Client: The target is the middle component of a three component ABC system from Aeromonas.

Target sequence: MNISNYNNLGIYSLAISAVLEHKKEMTIAETLLVAPLITHNELLNHLARKTTNIYSADDLLLSKTSFFSNFSYRFSDSLVTSLNAIQFLQDMNYISYKEGKLKISELTPYHSDMGKRAKKIYQASKNIAAFLTTPTEYLYLNLRVEL

Starting minibinder: SFTFEEKLELVVAKARFKNVVMQYIDDPEGEEYIREAYERMKASVRYHLGDEGLKEVEDELKRIYEDGVEEWRRRNQ

Modelled complex:
Amino acid sequence: MNISNYNNLGIYSLAISAVLEHKKEMTIAETLLVAPLITHNELLNHLARKTTNIYSADDLLLSKTSFFSNFSYRFSDSLVTSLNAIQFLQDMNYISYKEGKLKISELTPYHSDMGKRAKKIYQASKNIAAFLTTPTEYLYLNLRVEL
Amino acid sequence: SFTFEEKLELVVAKARFKNVVMQYIDDPEGEEYIREAYERMKASVRYHLGDEGLKEVEDELKRIYEDGVEEWRRRNQ
């Protein structure tokens, strides 16, 4: 694992835990969508705005179609590191996995001085959680993530 | 045919195996660890998804394995 991959591990771990704080529980399938949502700068900036309120995925997918044009690539590119982030969070006892669902066990040690990318992800996490309340199989189909 | 959840498990299995190969790629004992991981991954897929699940991914798992051993040998000769 090179240094850049290790840095992504920390960011993905923070993103997953931040989204879980809002959603309370997530499947693996839902969790694997977090990293591709945060690795597109314009999408992340949009989701991080105080004035952005996500009520359903349909509104975002239709109004911001270009932000999702390469989502499938981002999903594939992030898959291994996302799985490692889930394992890391479990190993650190920050999350637990029961009956197909991830849940917060202990709060992760987020600090505001961790950098601008981490802060923006934390700011976006409520909207990401809201986006993920849309049925998972529908999301995969509309995001064109081919399994 | 496989359900959505089963398809996801197969994708995840392939990704996890590729990651394990890369973890051992520079290890002096890496060829043996990669081989053990390959057999363990096949057994895990069979256990969770049956013979049909293993049949679905076995060619790709074999390709990942063979590419991994070839790369290990290139780095460690």

Consultant: The structures and binding effects here are a computational model's plausible estimates, and none has been measured.

Client: The binder's F4 touches target residues A29, T136, E137, Y140 and L147, and its L8 shares A29 and L147. Evaluate F4L/L8W: better binder, worse binder, or equivalent?

Consultant: A far worse binder, by prediction. The mutant has no reliable placement on the target. Leucine may underfill the space at position 4, or tryptophan may overfill that at position 8, but their effects cannot be separated here.

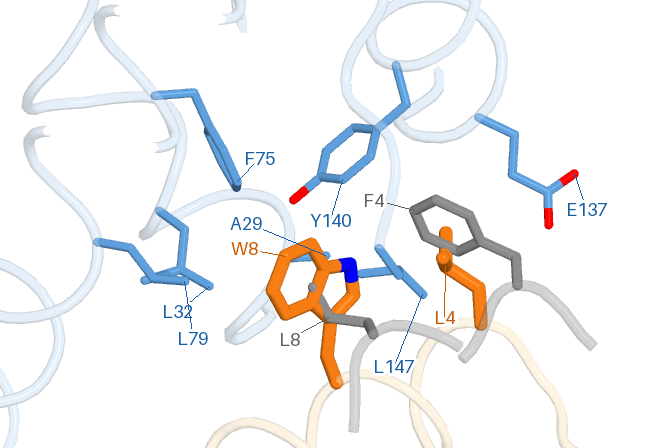
F4L/L8W, with old side chains in gray, new ones in orange, and target residues including A29, Y140 and L147 in blue. Dashes in these pictures mark polar contacts in a single prediction; only those that persist from model to model count as bonds in the text.

Client: The binder's V12 rests against the target's L83. Is it true that V12Y would leave binding unaffected?

Consultant: No, predicted binding drops sharply, and how the proteins meet becomes uncertain. Tyrosine's long ring is probably too bulky for the space valine occupies. The starting design remains the baseline.

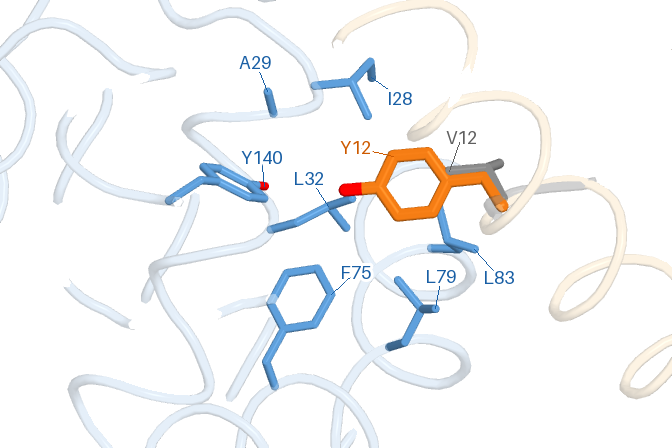
V12Y laid onto the earlier design's pose, with target residues including L32, L79 and L83.

Client: R16, one turn along the binder's first helix, also contacts the target's L83. Does R16N strengthen or weaken the complex?

Consultant: It is predicted to strengthen it, so R16N enters the baseline. Asparagine only grazes L83, so added contact is not the explanation. Perhaps a long, charged arginine is an awkward neighbour for that hydrophobic leucine.

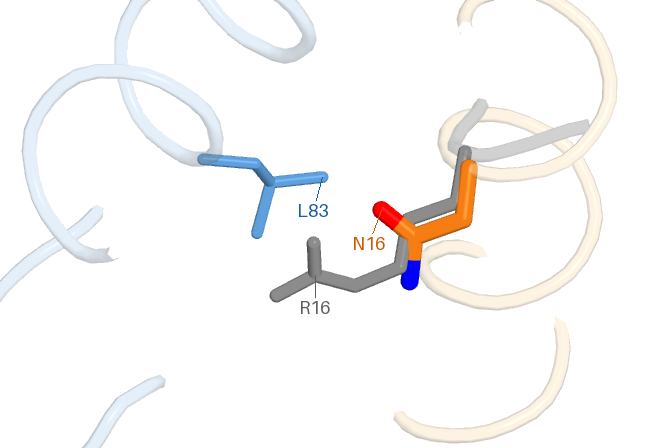
R16N beside the target's L83.

Client: The binder's F4 lies among the target's A29, T136, E137, Y140 and L147. Does the F4V mutant represent an improvement?

Consultant: No, a large predicted regression, with no dependable bound arrangement. Valine is hydrophobic but short, and probably cannot span the surface that the phenyl ring covers.

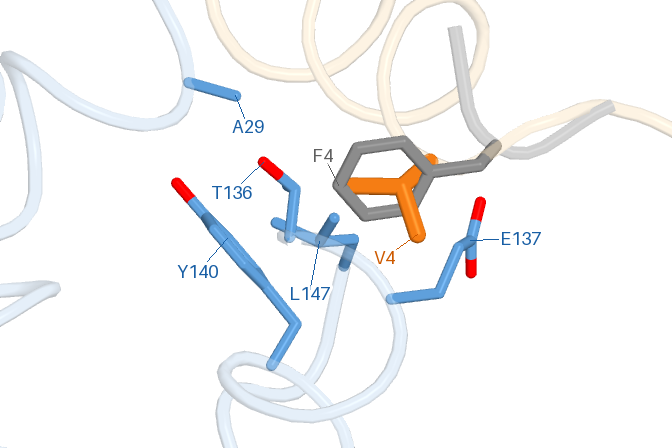
F4V among target residues A29, T136, E137, Y140 and L147.

Client: M41, in the binder's second helix, has no consistent contact with the target. Predict the direction in which M41E shifts affinity.

Consultant: Neither direction; predicted affinity is about unchanged. Glutamate does not engage the target either, which may be why the added charge is tolerated. The baseline keeps M41.

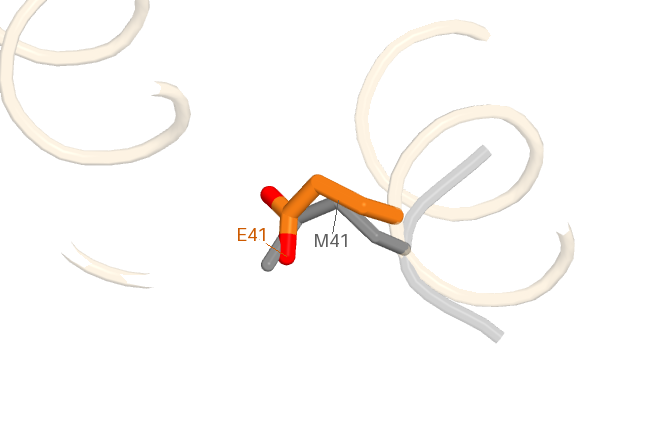
M41E, with no target residue near enough to show.

Client: E70, in the binder's third helix, also lacks a regular partner on the target. Weaker or stronger: the binder with E70A?

Consultant: Neither, as modelled. Alanine likewise stays out of the interface, suggesting that this charge matters little for recognition. The mutation is not carried forward.

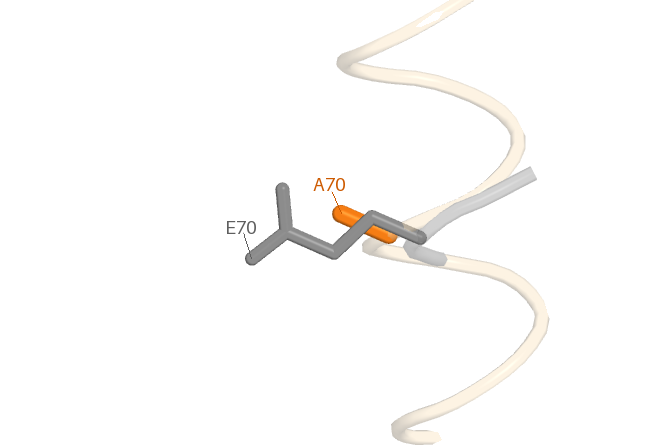
E70A, with no target residue close by.

Client: The binder's N19 touches the target's V80 and hydrogen bonds to the target's N84. Is the N19V mutant better, worse, or equivalent?

Consultant: About equivalent in the predictions. Valine cannot make that hydrogen bond but lies against N84, while the binder's K18 picks up contact with V80. The gains and losses may cancel, and the baseline keeps N19.

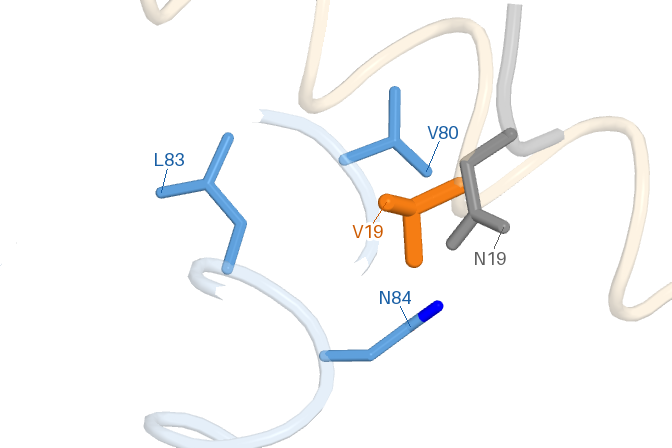
N19V with target residues V80, L83 and N84.

Client: The binder's A15 sits against the target's L79. Would A15L leave binding unaffected?

Consultant: No, binding is expected to fall steeply, and the mutant finds no convincing position on the target. Alanine's methyl group probably lets the helices approach closely, whereas leucine would wedge them apart.

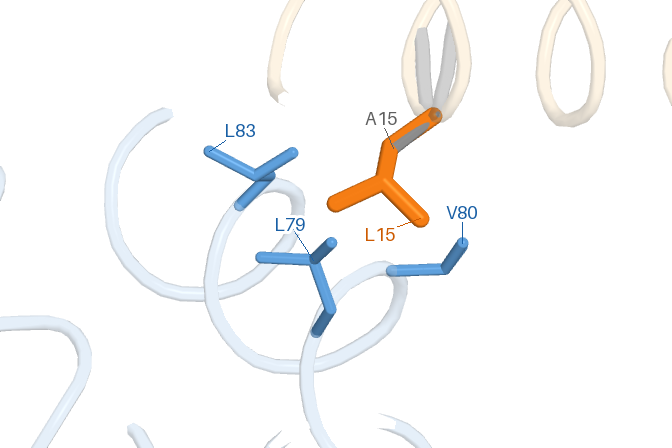
A15L laid onto the earlier design's pose, with target residues L79, V80 and L83.

Client: The binder's L8 meets the target's A29 and L147. Does L8F strengthen or weaken the complex?

Consultant: It weakens the modelled complex. Phenylalanine keeps those partners and also reaches the target's I28, L32 and Y140, so the contacts alone do not explain the loss. The rigid ring may crowd a site that leucine fits comfortably: touching more residues need not mean fitting better.

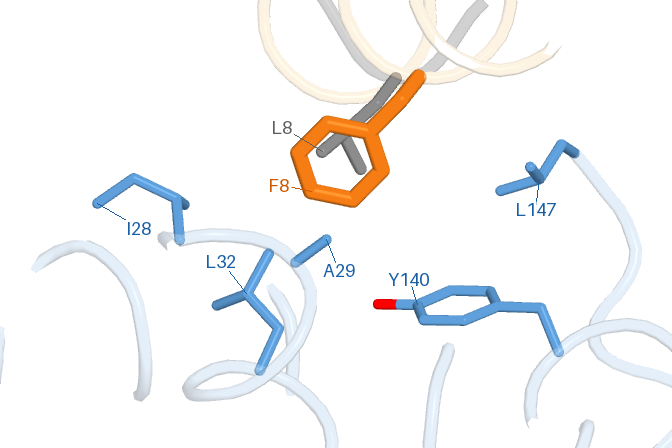
L8F among target residues I28, A29, L32, Y140 and L147.

Client: The binder's K7 leans on the target's L147. Is K7R an improvement?

Consultant: No; predicted binding is neither better nor worse. Arginine also meets L147, and the two long, positive side chains presumably offer it similar hydrocarbon stems. K7 stays.

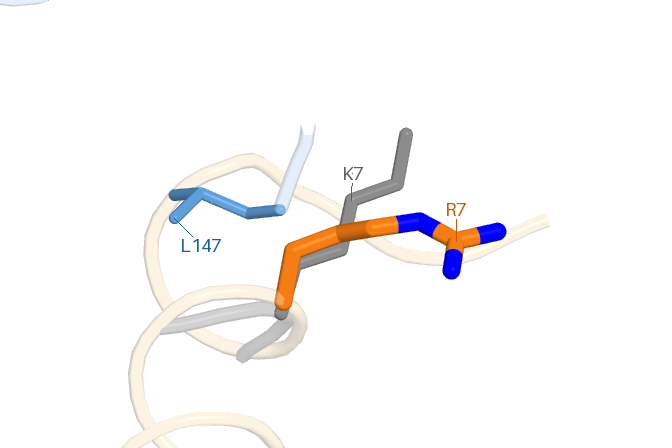
K7R beside the target's L147.

Client: The binder's V12 has the target's L83 as its partner. Which way does V12I shift affinity?

Consultant: Upward; computed affinity rises, and V12I joins R16N in the baseline. Isoleucine retains L83 and reaches the target's L32. One extra carbon probably fills a little spare hydrophobic space, where tyrosine would need much more room.

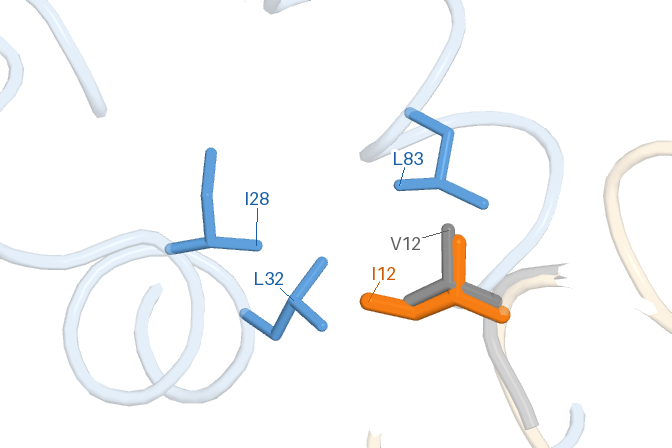
V12I with target residues I28, L32 and L83.

Client: The binder's N19 still contacts V80 and hydrogen bonds to N84 on the target. Weaker or stronger with N19G?

Consultant: Stronger, by prediction, and N19G is carried forward. Glycine loses the hydrogen bond and only brushes V80. Since valine was no better than asparagine, the benefit may come from removing the side chain altogether, letting the helix settle more easily against the target.

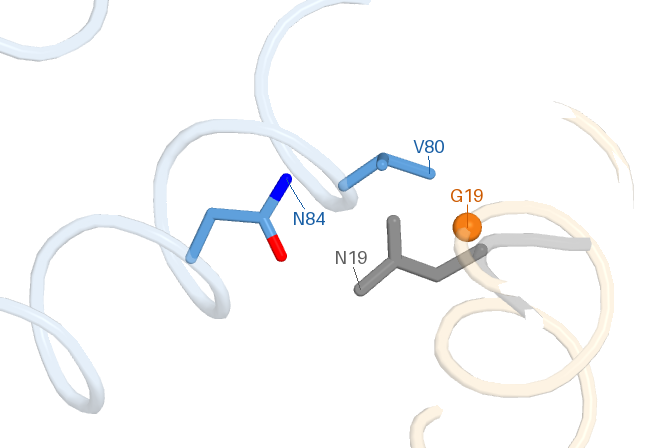
N19G near target residues V80 and N84.

Client: The binder's G19 now makes only glancing contact with the target's V80. Evaluate G19E: better, worse, or equivalent?

Consultant: A worse binder, as computed. Glutamate makes fuller contact with V80, but restores bulk and sets a charge beside a hydrophobic residue. Either could be unfavorable, and the baseline keeps glycine.

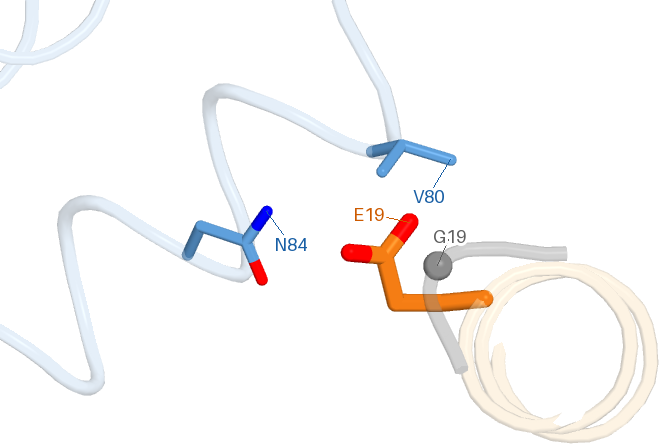
G19E near target residues V80 and N84.

Client: The binder's L8 touches the target's A29 and L147, and the binder's V11 also touches L147. Is it true that L8E/V11L would leave binding unaffected?

Consultant: No, predicted binding drops greatly, leaving no well-defined complex. Placing glutamate's charge in a hydrophobic patch is a plausible cause, but the larger leucine at position 11 could also interfere. No mutant separates the two.

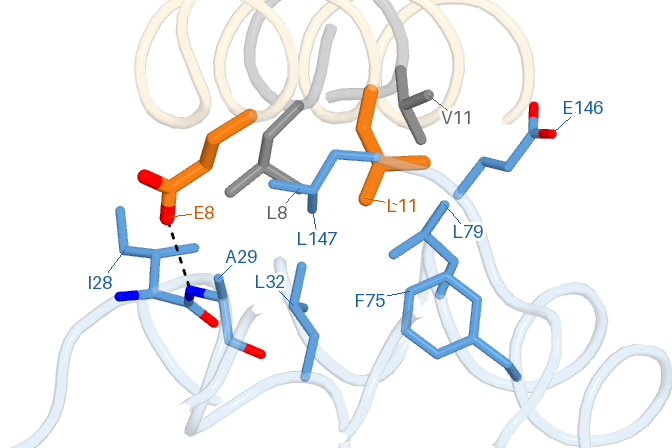
L8E/V11L with target residues including A29, L32, E146 and L147.

Client: Neither A37 in the binder's second helix nor I64 in its third makes lasting contact with the target. Does A37G/I64A strengthen or weaken the complex?

Consultant: It strengthens the predicted complex, and both mutations enter the baseline. Neither new residue engages the target, but the binder's R75 gains a hydrogen bond to the backbone of the target's D77. Smaller residues might let the helices shift and bring R75 within reach, though that link is uncertain and neither mutation can be credited alone.

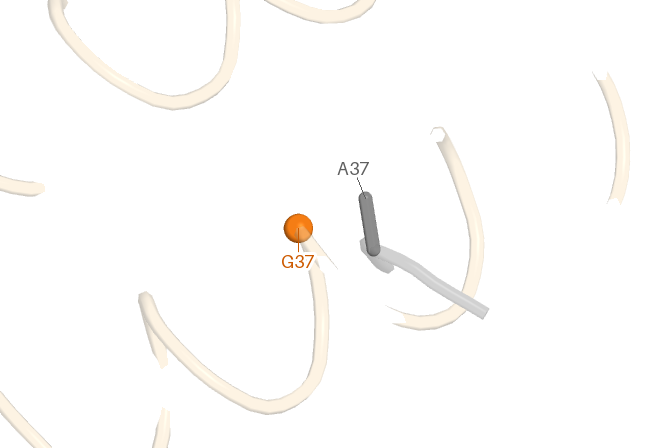
A37G, with no target residue near enough to draw.

Client: The ring of the binder's F4 contacts the target's A29, T136, E137, Y140 and L147. Does the F4Y mutant improve binding?

Consultant: No, it is a large predicted regression. Tyrosine keeps E137 and L147 but loses A29, T136 and Y140. Its hydroxyl may lack room or a polar partner, displacing the ring. Together with F4V, this suggests a site closely matched to phenylalanine.

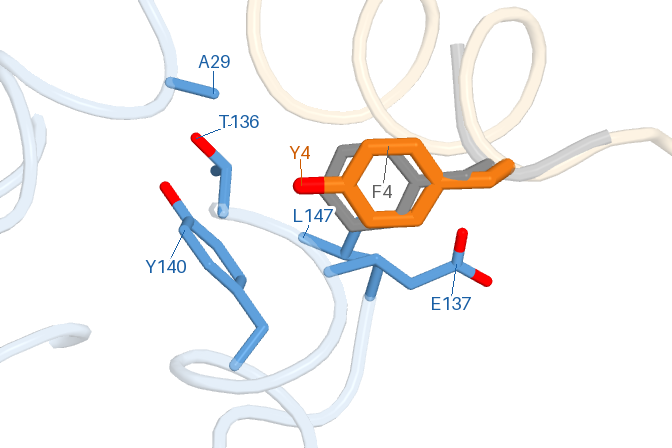
F4Y among target residues A29, T136, E137, Y140 and L147.

Client: Which design ranks best overall?

Consultant: The one carrying V12I/R16N/N19G/A37G/I64A. It is predicted to bind far better than the start, with a confidently modelled interface.

Its sequence is: SFTFEEKLELVIAKANFKGVVMQYIDDPEGEEYIREGYERMKASVRYHLGDEGLKEVEDELKRAYEDGVEEWRRRNQ

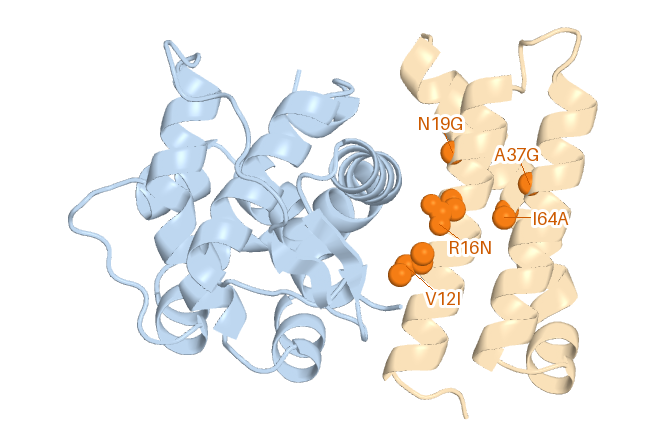
The whole final complex, with the target in pale blue, the binder in pale orange, and side chains that differ from the start as orange spheres.

Client: What does this target want from a binder?

Consultant: The predictions favor a closely fitted, mostly hydrophobic face on the binder's first helix. There, F4 spans the target's A29, T136, E137, Y140 and L147. The binder's K7, L8 and V11 gather around that same L147, with L8 also meeting A29. Farther along, the binder's I12 and A15 meet the target's L83 and L79, respectively. From the third helix, R75 hydrogen bonds to the target's D77 backbone, a contact that appears with the paired smaller residues at binder positions 37 and 64.

On the binder, they favor phenylalanine at 4, leucine at 8, isoleucine at 12 and a small alanine at 15, with the shorter asparagine at 16 and glycine at 19. Lysine and arginine serve about equally at 7, while valine at 11 is never varied alone. They disfavor shrinking position 4 or adding a hydroxyl to its ring, aromatic rings at 8 or 12, extra bulk at 15, and glutamate at 19 and possibly at 8.